Client: A tyrosine on one of the target's helices catches my eye, because several binder side chains gather around it. The target is the CdiI immunity protein domain-containing protein from Roseiarcus fermentans, possibly just one domain of it, and the design is a 72-residue minibinder.

Target sequence: MEMAAPSDFYYLGSCFIRDDAPWGWNNFPEWAKQAIALTHLPPDKIESLKAFLDRILSSPDDKYVDSMWNEMGVSTIHVSPGGNSGGITRQWFTTIRELLDTVQVKSLE

Starting binder: SLYEAKEHAIRIARVAKKYSKKVPPQVADDFIRNVRNAKTRKELISVTRDFISKIGDEQFIKQLNAFVDMLQ

In silico complex, binder last:
Amino acid sequence: MEMAAPSDFYYLGSCFIRDDAPWGWNNFPEWAKQAIALTHLPPDKIESLKAFLDRILSSPDDKYVDSMWNEMGVSTIHVSPGGNSGGITRQWFTTIRELLDTVQVKSLE
Amino acid sequence: SLYEAKEHAIRIARVAKKYSKKVPPQVADDFIRNVRNAKTRKELISVTRDFISKIGDEQFIKQLNAFVDMLQ
Repeated sequence: MEMAAPSDFYYLGSCFIRDDAPWGWNNFPEWAKQAIALTHLPPDKIESLKAFLDRILSSPDDKYVDSMWNEMGVSTIHVSPGGNSGGITRQWFTTIRELLDTVQVKSLE
Repeated sequence: SLYEAKEHAIRIARVAKKYSKKVPPQVADDFIRNVRNAKTRKELISVTRDFISKIGDEQFIKQLNAFVDMLQ
């Protein structure tokens, strides 16, 4: 069964896309926090996004998790760990997942 | 806001122009101009769909379609 990514997953990826985005592991939580805030997603879509990320993170296969990071589109613009990340994309998704519990997001009106 | 949405669209376009071989620079520049001239959410959607039709980068297409969905 194919796991279809919700539209909001790709939209989140687009919110990471900035000429001036900080890059590097030391800055990733701040980059992700800013990206999440820029989504302006309402709570029900935040919950759906969290559920999708939980499905990605439930996989023990780091290659699958790497492929989902590439699918989100952030890696096309920034240095990516390539096809074998050593688990760093899982850490990045984990950080995003945790921040979705805490970052206040004001929906677009 | 429409202003925030337009700034987001322009940000995507600038990055696409810089990094994607499948986004012609002239097409990206035209899109940025059209976004700046858009006066309504509907116009912004229309301009963005036109841009989507002119580029070959599937990842940016997915992200731009998601942006359009957020505007609707």

Consultant: That is the target's Tyr10, which lies against helix 4 of the binder. Helix 4 also reaches the target's Glu71 to Gly73 stretch, while helix 1 covers the area around its Ser14, Ile17 and Arg18. Every structure and binding outcome here comes from computation, not measurement. Each edit is made on the best design so far, the incumbent.

Client: If the binder's Gln59→Glu variant were made, would it lose grip on the target?

Consultant: Yes, its predicted grip loosens greatly. Gln59, on helix 4, hydrogen-bonds to the backbone of the target's Glu71 and rests against Gly73. Glutamate lacks the amide's hydrogen-bond donor and would bring negative charge near Glu71. That is an inference, since the variant has no reliable binding arrangement.

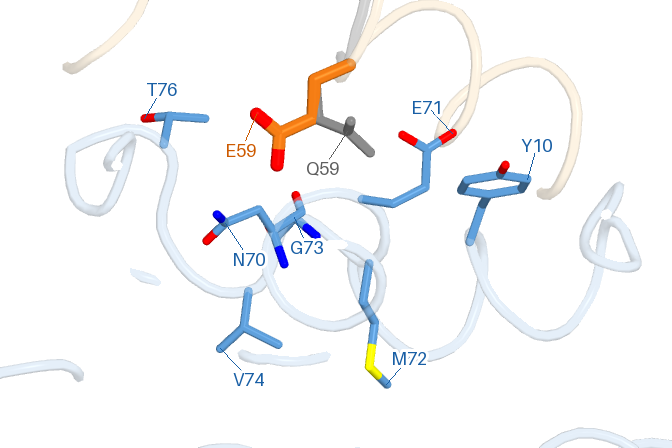
Gln59→Glu is shown near the target's Glu71 and Gly73, with the old side chain gray, the new one orange and target residues blue. Each close-up shows one of several predicted models, with close polar atoms joined by dashes; the discussion ignores those that don't recur across predictions.

Client: Does Gln63→Tyr improve complementarity at the interface?

Consultant: Yes, predicted binding improves greatly, and this design becomes the incumbent. Gln63, on helix 4, touches the target's Tyr10 and Ser14 and hydrogen-bonds to the Met72 backbone. Tyrosine keeps all that and adds packing against Gly13, Ile17 and Gly73, so its ring probably fills space that glutamine leaves open. The binder's Asp69 also gains packing against the target's Ser7.

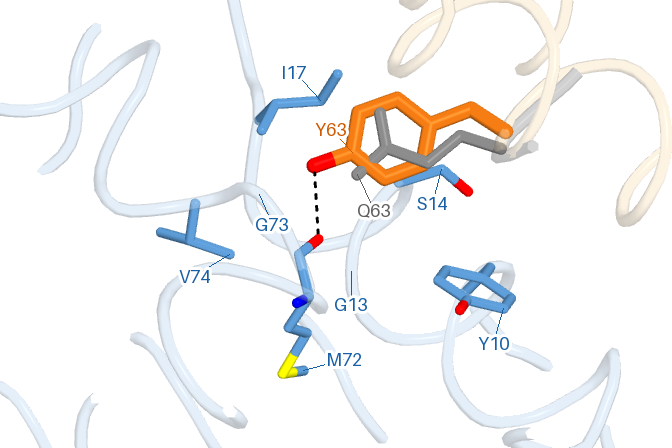
Gln63→Tyr is shown among the target's Tyr10, Gly13, Ser14, Ile17 and Met72.

Client: Could you help me understand how Ala66→His affects recognition of the target?

Consultant: Predicted recognition suffers badly. Ala66, on helix 4, nestles against the target's Tyr10 and Tyr11. The histidine design cannot be placed with confidence, plausibly because a ring is too large for a space that suits a methyl group.

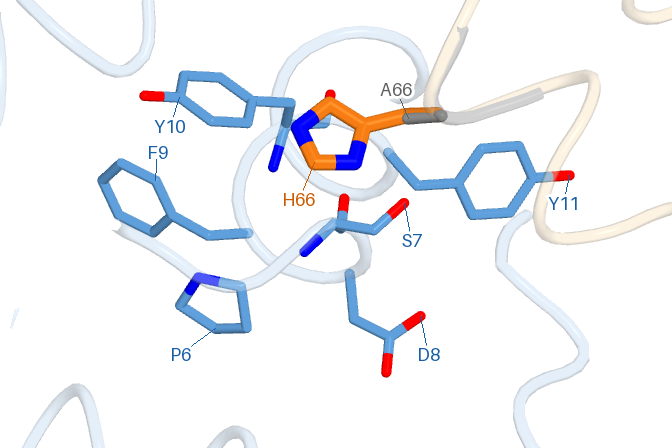
Ala66→His is overlaid on the incumbent's pose beside the target's Ser7, Tyr10 and Tyr11.

Client: Is binding lower or higher after Tyr63→Asn?

Consultant: Much lower, in the prediction. Tyr63 spans the target's surface from Tyr10 and Ile17 to the Met72 backbone. Asparagine is probably too short to bridge that distance, though the variant gives no dependable structure to check.

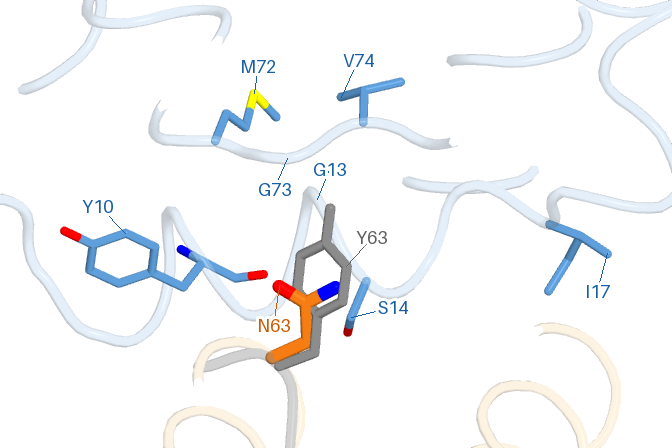
Tyr63→Asn is shown with the target's Tyr10, Ile17 and Met72.

Client: Would an Arg11→Lys variant lose its grip?

Consultant: No, its grip is predicted to tighten, and the incumbent now carries Lys11 along with Tyr63. Arg11, on helix 1, lies against the target's Arg18. Lysine stays close to that like charge, but also touches Asp19 and Asp20, with a backbone-to-backbone hydrogen bond to Asp19 and a salt bridge to Asp20. Engaging this acidic loop seems to outweigh any repulsion.

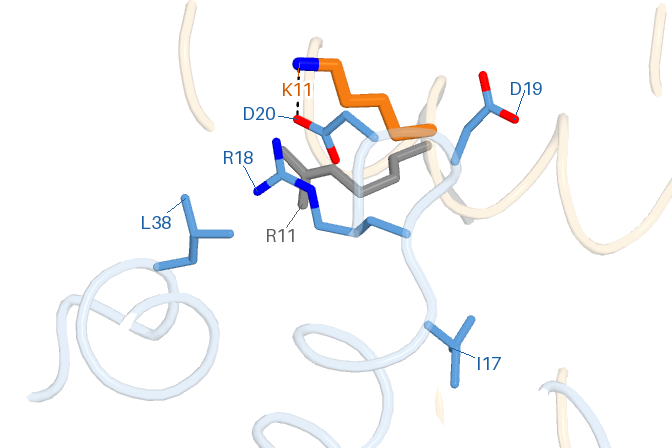
Arg11→Lys is shown beside the target's Arg18, Asp19 and Asp20.

Client: Does Gln59→Lys make the surfaces more complementary?

Consultant: No, modelled binding worsens. Lysine touches the target's Gly73 and Ile77 but gives up the hydrogen bond to the Glu71 backbone, which may be the main cost. Packing also disappears elsewhere, between the binder's Tyr19, Tyr63 and Asp69 and the target's Trp23, Ile77 and Ser7, respectively.

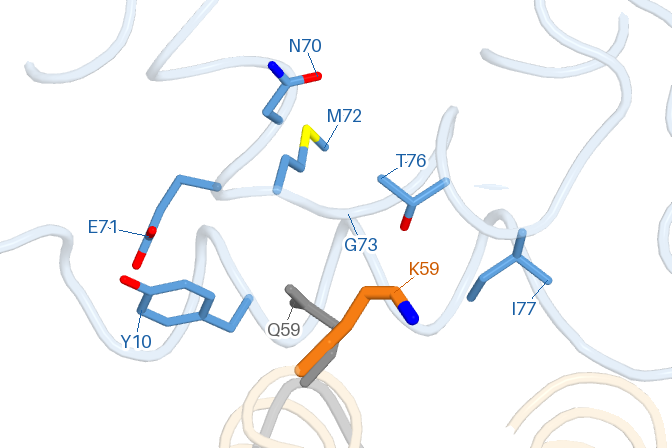
Gln59→Lys is shown with the target's Glu71, Gly73 and Ile77.

Client: I wonder what Lys62→Met does to recognition.

Consultant: It is predicted to suffer severely. Lys62, on helix 4, lies along the target's Tyr10 and forms a salt bridge with Glu71. Methionine has a long chain but no charge, and the binder adopts a different pose, with Met62 against the target's Lys45. The salt bridge may help fix the binder's position.

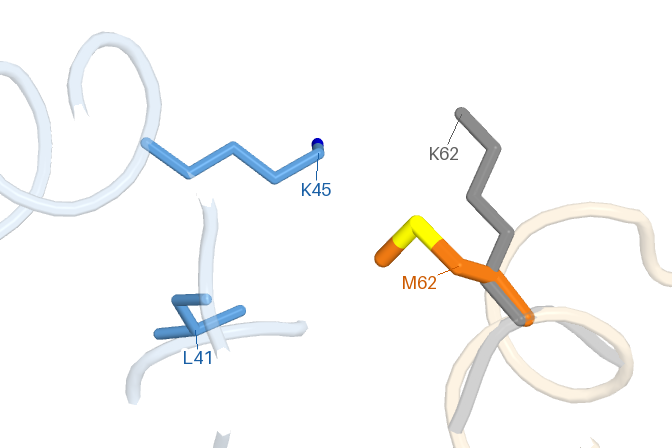
Lys62→Met is shown near the target's Leu41 and Lys45, with the incumbent overlaid on the variant's pose.

Client: Does binding come out lower or higher with Lys62→Asn?

Consultant: Far lower, as computed, and no convincing arrangement emerges. Asparagine is polar but short and neutral, so it presumably supplies neither lysine's packing on the target's Tyr10 nor its charge pairing with Glu71.

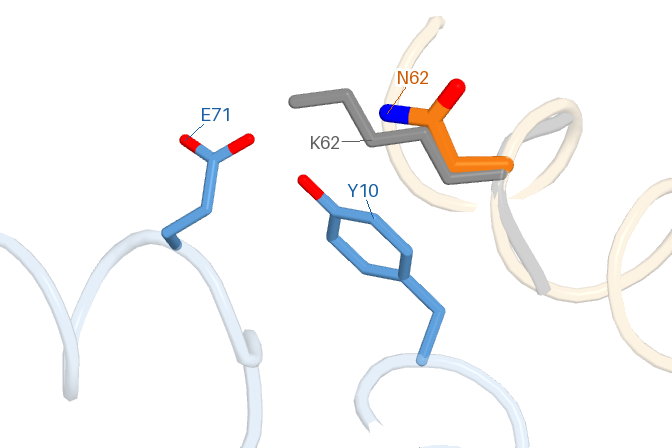
Lys62→Asn is overlaid on the incumbent's pose beside the target's Tyr10 and Glu71.

Client: Would Lys62→Asp cost the binder its grip?

Consultant: Yes, the expected grip is far looser. The variant's placement is uncertain, but in the incumbent's pose aspartate would face the target's Glu71, probably turning an attraction into a repulsion.

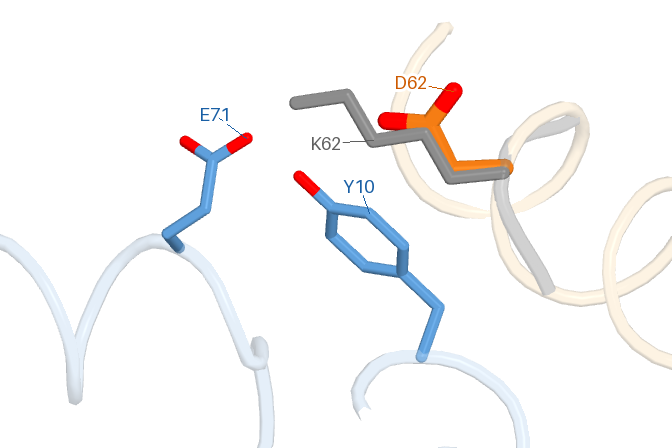
Lys62→Asp is set on the incumbent's pose with the target's Tyr10 and Glu71.

Client: Does Lys62→Tyr improve the fit?

Consultant: No, predicted binding worsens sharply, with no trustworthy pose. A ring could in principle stack on the target's Tyr10, but it cannot replace the salt bridge to Glu71, and its bulk may be hard to accommodate.

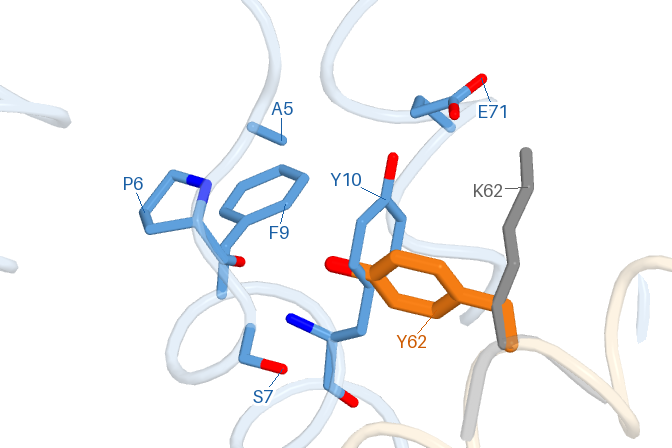
Lys62→Tyr is overlaid on the incumbent's pose near the target's Ser7, Tyr10 and Glu71.

Client: How well does the binder recognise the target after Tyr63→Arg?

Consultant: Far less well, by prediction. In this incumbent, Tyr63 touches the target's Tyr10, Gly13, Ser14, Ile17, Met72 and Ile77, and still hydrogen-bonds to the Met72 backbone. The arginine design finds no settled position. It has the reach, but a flexible, charged side chain probably suits this largely nonpolar patch poorly.

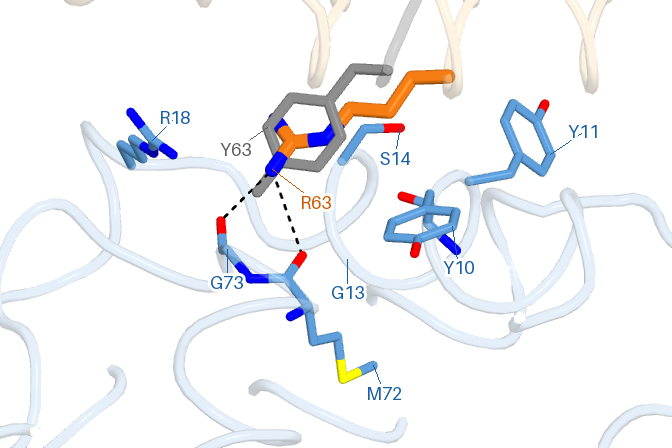
Tyr63→Arg is shown with the target's Tyr10, Ser14, Arg18 and Met72.

Client: Is binding lower or higher after Lys62→Arg?

Consultant: Predicted binding is much lower. The binder sits differently, and Arg62 makes no consistent contact in place of lysine's with the target's Tyr10 and Glu71. Positive charge alone therefore seems insufficient. Lysine's slimmer tip may matter, but the contacts do not settle why.

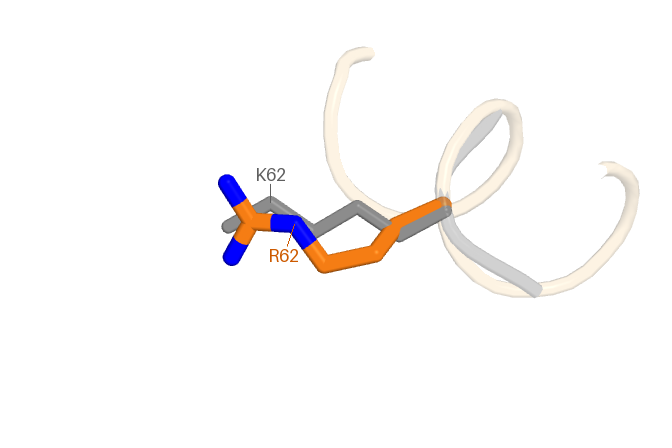
Lys62→Arg is shown with the incumbent overlaid on the variant's pose and no target residues drawn.

Client: If Tyr63→Ile were made, would the grip loosen?

Consultant: Yes, the modelled grip loosens a great deal. Of tyrosine's contacts, isoleucine retains only the target's Ser14, and the backbone hydrogen bond is gone. The binder's Arg14 and Val15 also lose the target's Asp19, and the binder's Tyr19 loses Trp23. Being hydrophobic is apparently not enough without tyrosine's length, flat face and hydroxyl.

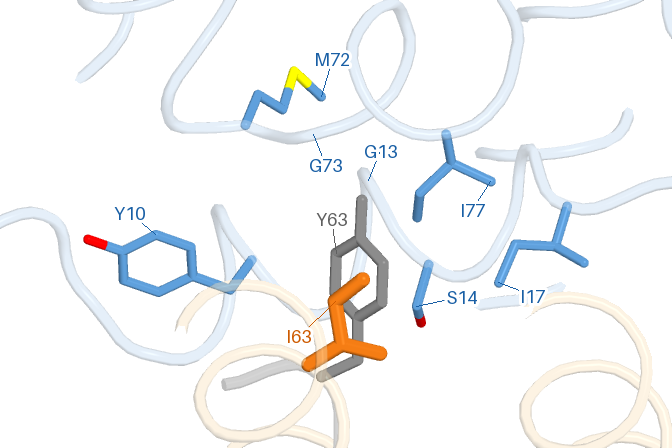
Tyr63→Ile is shown among the target's Tyr10, Ser14, Ile17 and Met72.

Client: Does Gln59→Tyr give better complementarity?

Consultant: No, computed binding is far worse. Tyrosine hydrogen-bonds to the backbone of the target's Asn70 instead of Glu71, and touches Gly73 and Thr76. The binder's Tyr63 gains a hydrogen bond to the target's Gly73 backbone but leaves Ile77, while the binder's Tyr19 leaves Trp23. The larger ring may buy its new contacts by disturbing the wider fit.

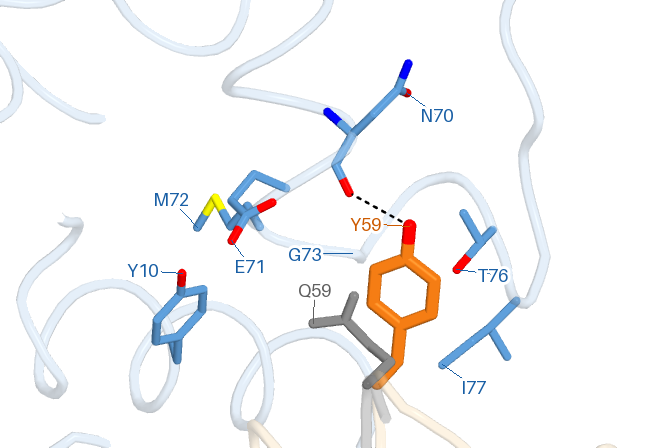
Gln59→Tyr is shown with the target's Asn70, Glu71, Gly73 and Thr76.

Client: Can you explain the effect of Ile12→Ser on recognition?

Consultant: Predicted recognition suffers greatly. Ile12, on helix 1, sits against the target's Ser14, Ile17 and Arg18. Small, polar serine would probably leave that surface poorly covered, although its own contacts cannot be read reliably.

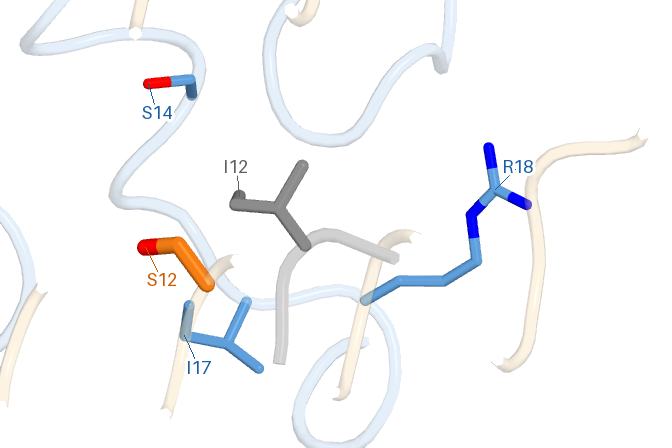
Ile12→Ser is shown beside the target's Ser14, Ile17 and Arg18.

Client: Does Tyr19→Val lower or raise binding?

Consultant: It lowers predicted binding steeply, leaving no well-defined pose. The binder's Tyr19 extends from helix 1 to Trp23 in a target loop. Valine is probably too short to replace that aromatic contact, and its branching is also less favorable in a helix.

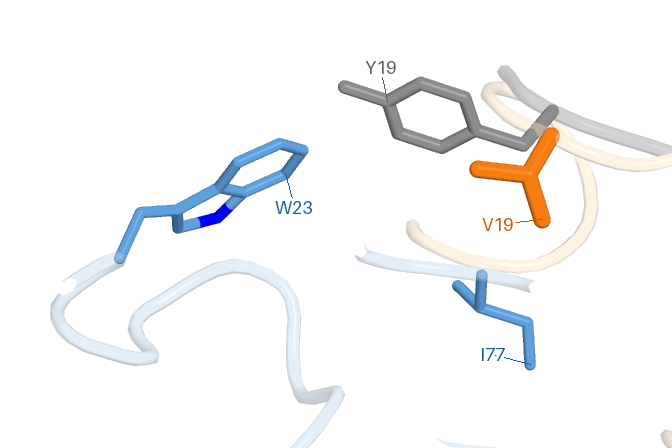
Tyr19→Val is overlaid on the incumbent's pose with the target's Trp23 and Ile77.

Client: Would the binder lose grip with Ala66→Ile?

Consultant: Yes, its grip is predicted to loosen greatly, and its placement becomes uncertain. Isoleucine is nonpolar, which might suit the target's Tyr10 and Tyr11, yet it fares much like histidine. Both are larger than alanine, so crowding is the likely common cause.

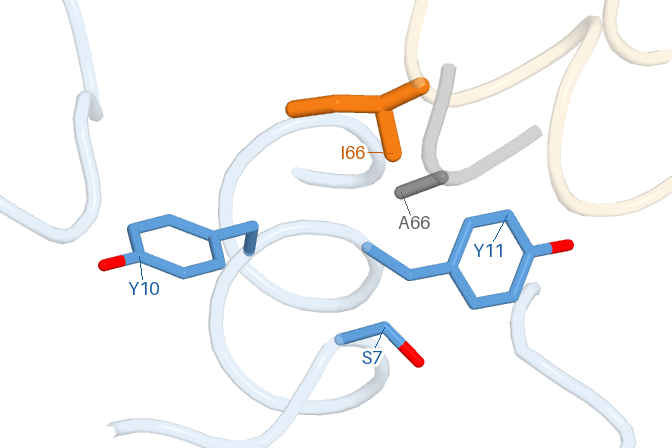
Ala66→Ile is shown beside the target's Ser7, Tyr10 and Tyr11.

Client: Which design comes out best overall?

Consultant: The one carrying Gln63→Tyr and Arg11→Lys. Its predicted binding is far better than the starting design's, and its interface is modelled with confidence.

Final binder: SLYEAKEHAIKIARVAKKYSKKVPPQVADDFIRNVRNAKTRKELISVTRDFISKIGDEQFIKYLNAFVDMLQ

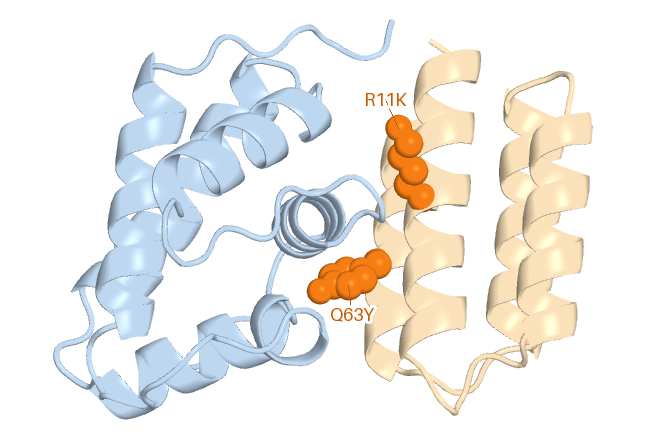
The whole final complex shows the target in pale blue and the binder in pale orange, with the binder's Lys11 and Tyr63 as orange spheres.

Client: So what does this target want from a binder?

Consultant: The predictions favor two binder helices packed around the target's Tyr10, Tyr11, Ser14 and Ile17, with polar contacts on either side. On helix 4, they favor tyrosine at 63, whose ring packs broadly while the residue hydrogen-bonds to the target's Met72 backbone. Around it, they prefer glutamine at 59 for the target's Glu71 backbone, lysine specifically at 62 for Tyr10 and the Glu71 side chain, and a small alanine at 66 against the paired tyrosines.

On helix 1, they favor lysine at 11 for the target's acidic loop, hydrophobic bulk such as isoleucine at 12, and an aromatic side chain at 19 long enough to reach the target's Trp23. The binder's His8, Arg14, Val15, Phe60, Phe67, Asp69 and Met70 also touch the target, but no edit tests their preferences.

The predictions argue against added bulk at 66, smaller side chains at 12, 19 or 63, arginine at 63, and a charge or ring at 59. Even a swap that keeps the charge needs care, since lysine is predicted to bind better than arginine at both 11 and 62.